Designing a nanobody against a bacterial XdhC-CoxI domain-containing protein

The surface this nanobody covers is a patchwork of acidic helical stretches, glycine-rich loops and hydrophobic side chains, among them a tryptophan. The target is a bacterial XdhC-CoxI domain-containing protein. All structures and binding effects here are computed, not measured.

Target: MRETLAILETLEKLKSKGEKAALATVVRTAGSTYRKEGAKMLISEKGETVGSISAGCLEADVLEIVPNVIQSGEPKLLRYDNTAPEDVIWGLGLGCNGVVEVFVESVE

Starting nanobody: EVQLVESGGGLVQAGESLRLSCAASGSIAYFQAAGWYRQPPGKQREGVAAISFLGNTAYAESVKGRFAISKANAKNTVYLQMNSLRPEDTAVYYCKVQHRRRSYWGQGTQVTVSS

Numbering runs sequentially along each chain, not by an antibody scheme. Each step edits the nanobody and is compared with the parent, the best design so far.

1. Q: Do Q32→Y, A34→I, G35→L and L54→F together damage binding? A: They do; predicted binding suffers. In the parent, CDR1's Q32 rests on target C57, A34 and G35 graze target W90, and CDR2's L54 meets target G56 and E59. The variant cannot be placed reliably. Added bulk may crowd the site, but no single edit can be blamed.

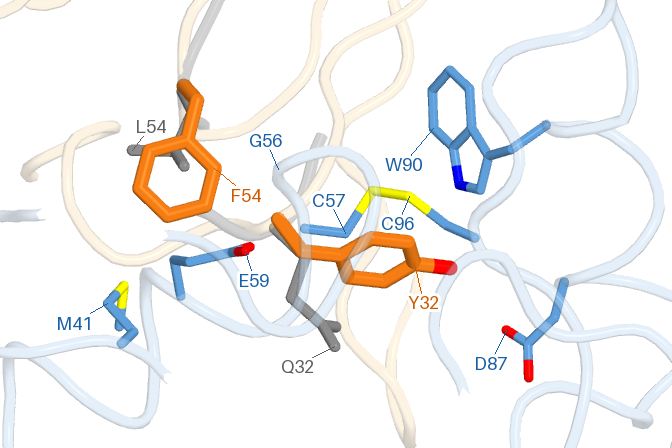
Q32→Y and L54→F, overlaid on the parent's pose near target G56, C57 and E59, with old side chains gray, new ones orange and target residues blue. Each close-up shows one of several predicted models, with close polar atoms joined by dashes; the discussion ignores those that don't recur across predictions.

2. Q: Would F53→I make the nanobody bind any differently? A: Yes, more weakly, by prediction. F53 in CDR2 lies against target E59, A60 and L63, with a backbone hydrogen bond to target G56. Isoleucine leaves the pose uncertain, perhaps because its short, branched side chain covers this helix less well than a ring.

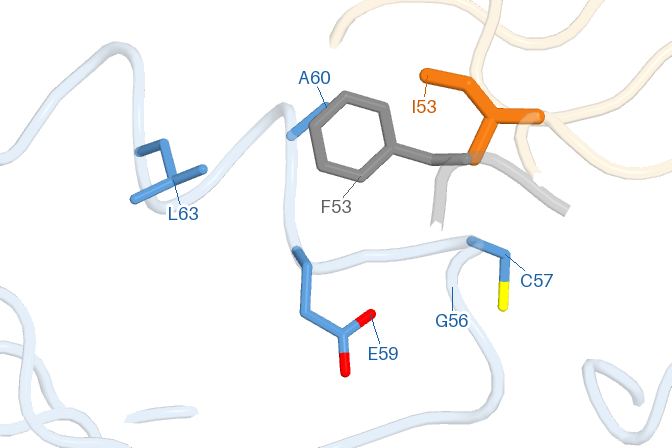
F53→I beside target G56, E59, A60 and L63.

3. Q: How do Q32→L, G35→R, K96→R and V97→T alter recognition of the target? A: Modelled recognition worsens. The parent's Q32 touches target C57, while G35 and CDR3's K96 and V97 border target W90. No dependable complex emerges, so the edits' effects cannot be separated.

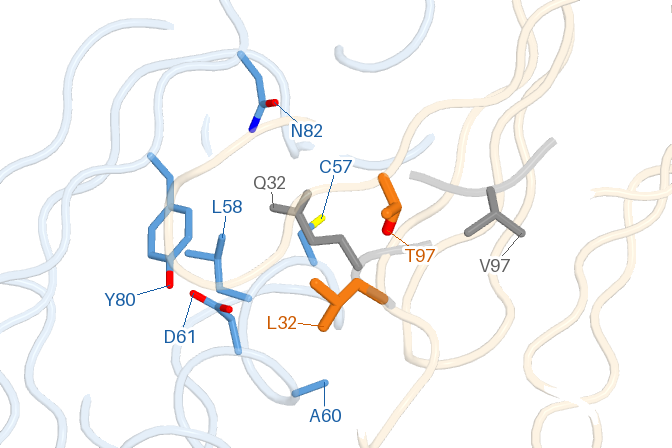
Q32→L and V97→T, with target C57, D61, Y80 and N82.

4. Q: Is the F53→Y version a better binder than the parent? A: No, they are predicted to be on par. Tyrosine keeps the backbone bond to target G56 and contact with target A60 and L63, though not E59. The shared aromatic ring probably does the work. The parent stays.

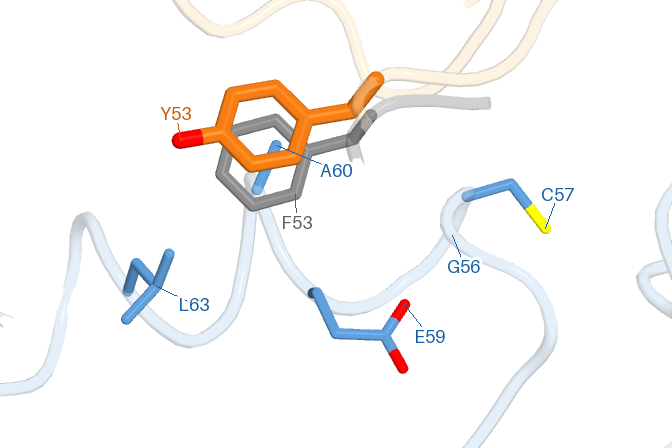
F53→Y beside target G56, E59, A60 and L63.

5. Q: Does F53→L affect binding? A: It seems to: computed binding weakens. Leucine gives no trustworthy pose. Like isoleucine, it is hydrophobic but lacks a flat face, suggesting that shape matters against target A60 and L63.

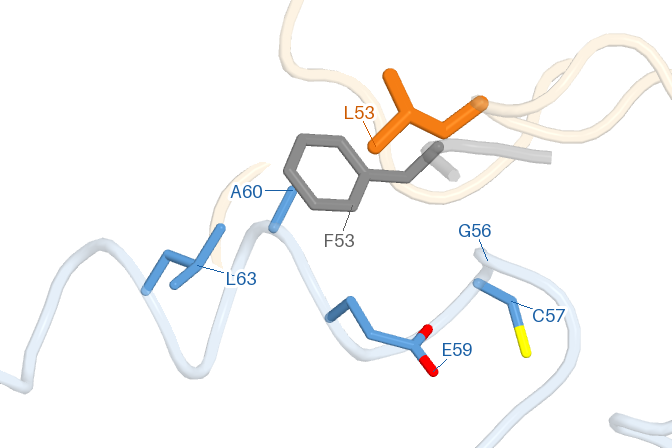
F53→L beside target G56, E59, A60 and L63.

6. Q: Does Q32→Y alone favour binding or disfavour it? A: The prediction disfavours it. A flexible amide beside target C57 becomes a rigid ring, and the docking becomes uncertain. The ring may fit poorly here, and this edit could have contributed to the decline in step 1.

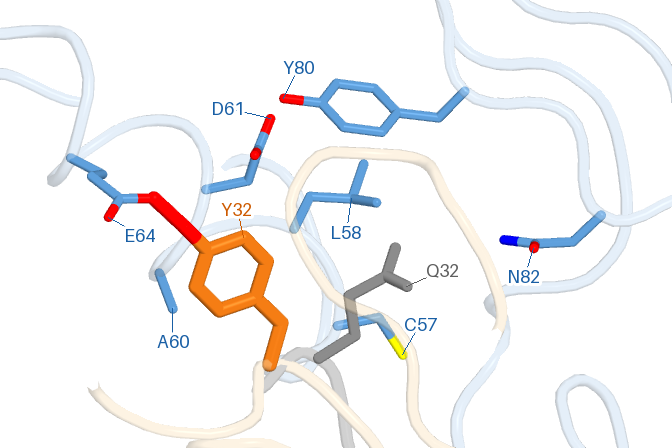
Q32→Y near target C57, L58 and D61.

7. Q: Do Y30→H, L54→I, Y59→F and R100→E damage binding? A: They do; modelled binding suffers. Originally, CDR1's Y30 leans on target L63 and E64, L54 meets target G56 and E59, CDR2's Y59 has no steady partner, and CDR3's R100 forms a salt bridge with target E64. The variant's position is unresolved. Charge repulsion at 100 is plausible, but that edit is not isolated.

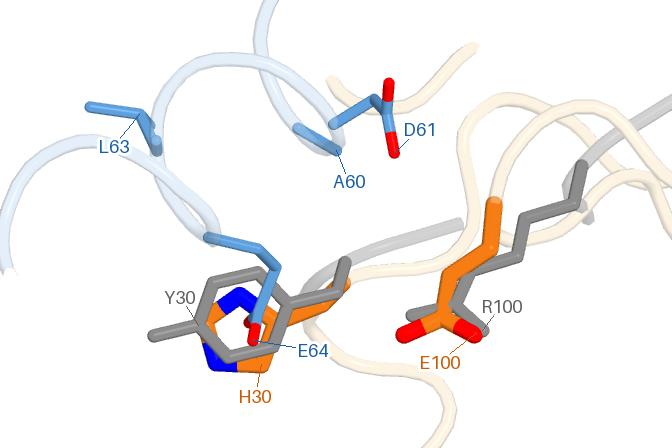
Y30→H and R100→E near target D61, L63 and E64.

8. Q: Would S52→A change how the nanobody binds? A: Yes, it is predicted to bind more strongly. This CDR2 residue loses its hydrogen bond to the backbone of target A55 but still nestles against target G56 and L94. The contacts do not explain the gain; possibly a methyl group is cheaper to bury here than a hydroxyl. This design becomes the parent.

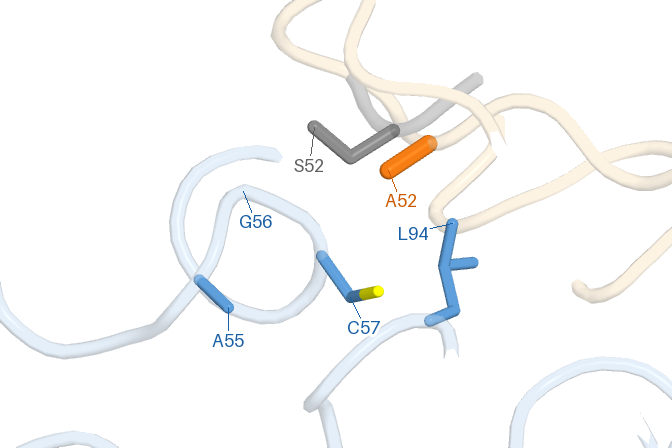
S52→A beside target A55, G56 and L94.

9. Q: How does N56→W alter recognition? A: Predicted recognition worsens sharply. N56 in CDR2 hydrogen-bonds to the backbone of target A55. With tryptophan, no convincing arrangement is found. A large ring probably cannot reproduce the small amide's fit against this loop.

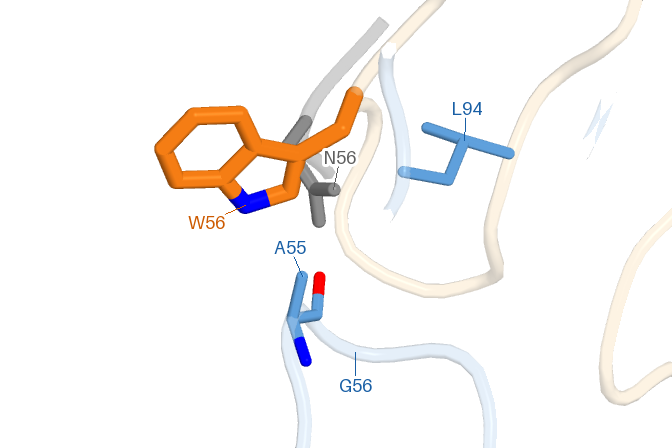
N56→W near target A55, G56 and L94.

10. Q: Do Y30→F, F53→Y, K96→R and H99→R make a better binder? A: Yes, according to the prediction. The rings at 30 and 53 keep their contacts along the target helix. In CDR3, R96 retains lysine's hydrogen bond to the backbone of target E86, adds a salt bridge to target D87 and touches target W90. R99 forms a salt bridge with target E64, which histidine only brushed. Nanobody Q32 also reaches target D61. Charge pairing may explain the gain, though the edits arrive together. All four carry forward into the new parent.

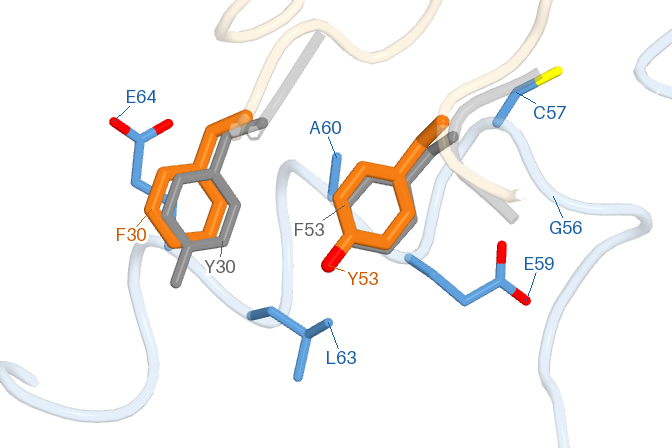
F53→Y and Y30→F along target E59, A60, L63 and E64.

11. Q: Does L54→E affect binding? A: It seems to: predicted binding weakens greatly. L54 lies against target G56 and E59, bonding to G56 through its backbone. The variant has no reliable placement. Glutamate removes a hydrophobic side chain and is probably repelled by target E59.

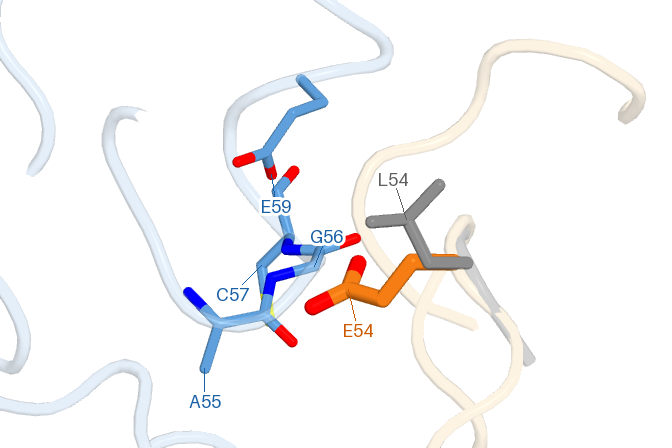
L54→E, overlaid on the parent's pose beside target G56 and E59.

12. Q: Does N56→G favour binding or disfavour it? A: It strongly disfavours modelled binding. The hydrogen bond to target A55 disappears, leaving a faint touch on target L94, and nanobody A58 loses contact with target G93 and L94. Since both larger and smaller replacements fare badly, asparagine's amide probably anchors this part of CDR2.

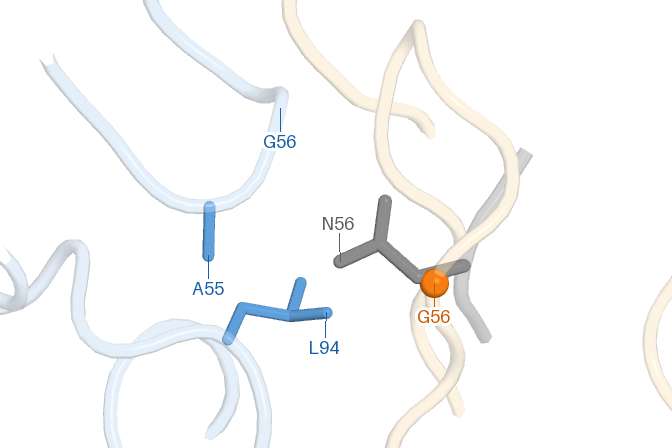
N56→G near target A55, G56 and L94.

13. Q: Does R100→Y damage binding? A: It does; computed binding suffers severely. Neutral tyrosine cannot replace the salt bridge to target E64, and the pose becomes doubtful. Together with step 7, this suggests that the acidic helix prefers a positive partner here.

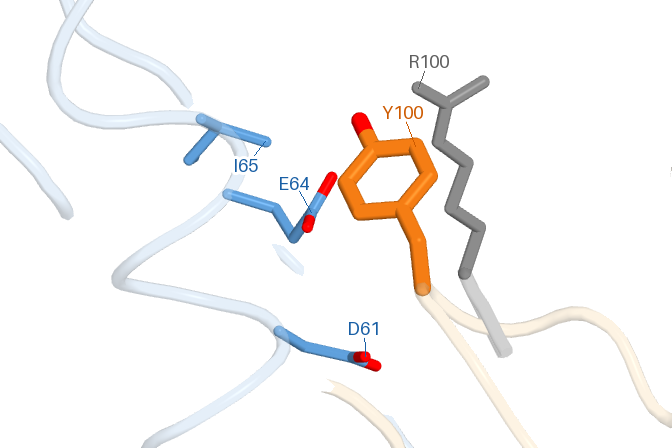
R100→Y near target D61, E64 and I65.

14. Q: Would Q32→W make the nanobody bind differently? A: Yes, predicted binding is weaker. Tryptophan keeps glutamine's contacts with target C57 and D61, hydrogen-bonds to D61 and reaches target L58, Y80 and N82. Nanobody R100 and R101 gain salt bridges to target D61 and D87, respectively. However, nanobody Y37 loses its hydrogen bond to target E86, A50 leaves target I89, and A58 leaves target G93. The bulky ring may shift the whole nanobody, so local gains come at a cost elsewhere.

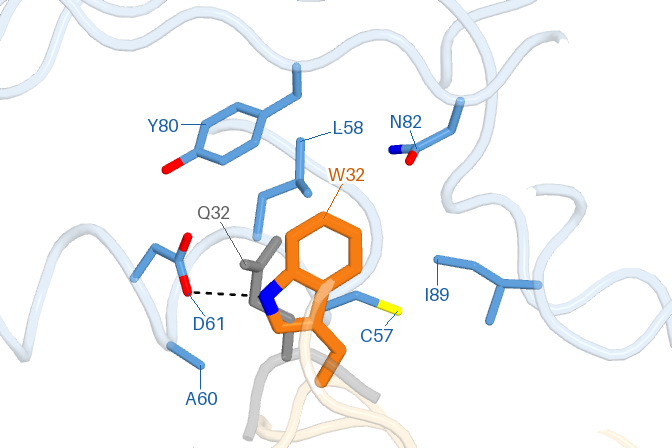
Q32→W among target C57, L58, D61, Y80 and N82.

15. Q: How does F30→Y alter recognition? A: Modelled recognition is essentially unchanged, and the parent stays. Either ring covers target A60, L63 and E64, although nanobody A50 loses touch with target I89. With step 4, this points to the arginines, singly or together, as the likelier source of step 10's gain.

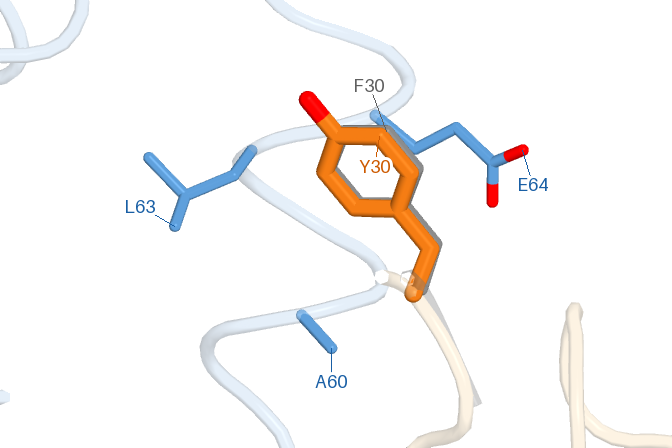
F30→Y beside target A60, L63 and E64.

16. Q: Is the Y53→I version a better binder? A: No, it is predicted to be far poorer. Removing the ring from target E59, A60 and L63 leaves the complex poorly defined, as in step 2. The apparent preference for an aromatic side chain persists in this parent.

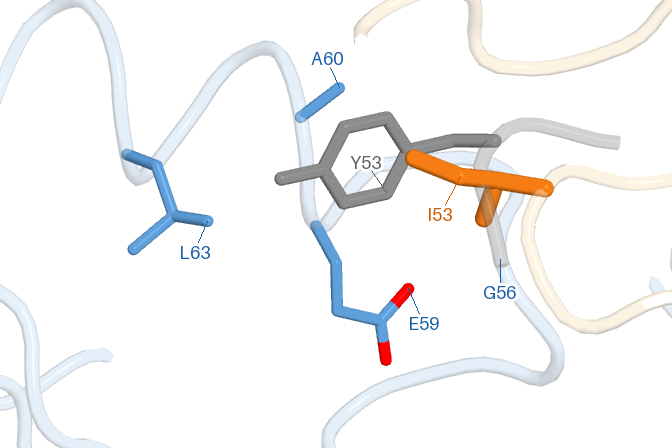
Y53→I beside target G56, E59, A60 and L63.

17. Q: Does A33→M affect binding? A: It seems to: predicted binding improves. Alanine in CDR1 touches only target W90, whereas methionine also reaches target C57 and C96. Its flexible, nonpolar chain probably fills space among them, outweighing the loss of nanobody L54's backbone bond to target G56. The edit is kept.

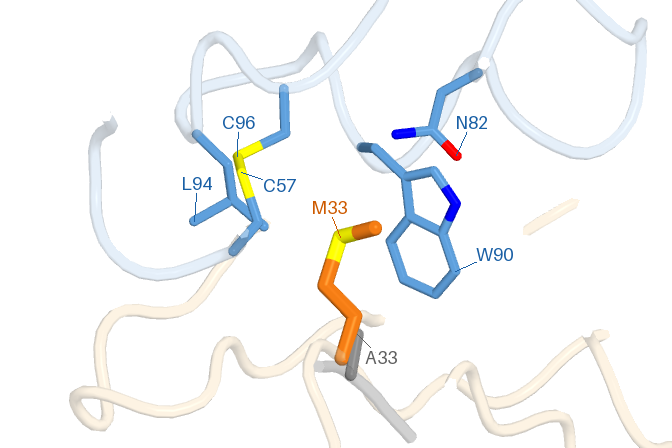
A33→M among target C57, W90 and C96.

The best design overall is that of step 17, carrying Y30→F, A33→M, S52→A, F53→Y, K96→R and H99→R. It is predicted to bind far better than the start, with moderate confidence in the modelled interface.

Final nanobody: EVQLVESGGGLVQAGESLRLSCAASGSIAFFQMAGWYRQPPGKQREGVAAIAYLGNTAYAESVKGRFAISKANAKNTVYLQMNSLRPEDTAVYYCRVQRRRRSYWGQGTQVTVSS

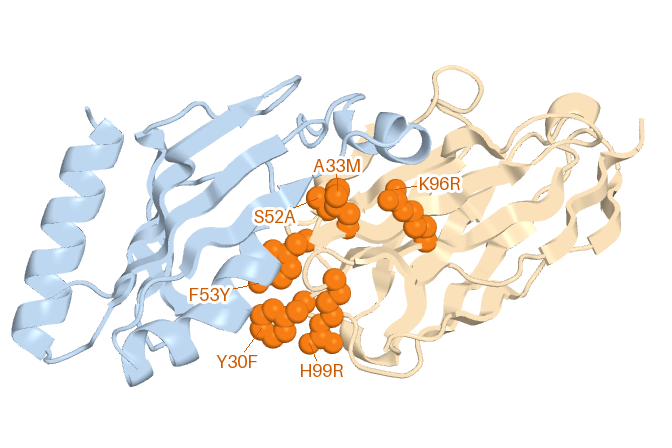
The final complex, with the target pale blue, the nanobody pale orange and side chains that differ from the start as orange spheres.

What does this target want? Against its helix around A60, the predictions favour an aromatic ring at nanobody position 53, with phenylalanine and tyrosine about equal there and at 30. Along the target's A55–G56 loop, they favour alanine at 52, leucine at 54 and asparagine at 56. Methionine at 33 suits the patch formed by target C57, W90 and C96.

For the acidic residues, the predictions favour a positive CDR3. Arginine at 100 faces target E64, and arginines at 96 and 99 pair with target D87 and E64, though their separate contributions are unknown. They disfavour large rings in place of glutamine at 32, leucine or isoleucine at 53, an acid at 54, tryptophan or glycine at 56, and losing the positive charge at 100.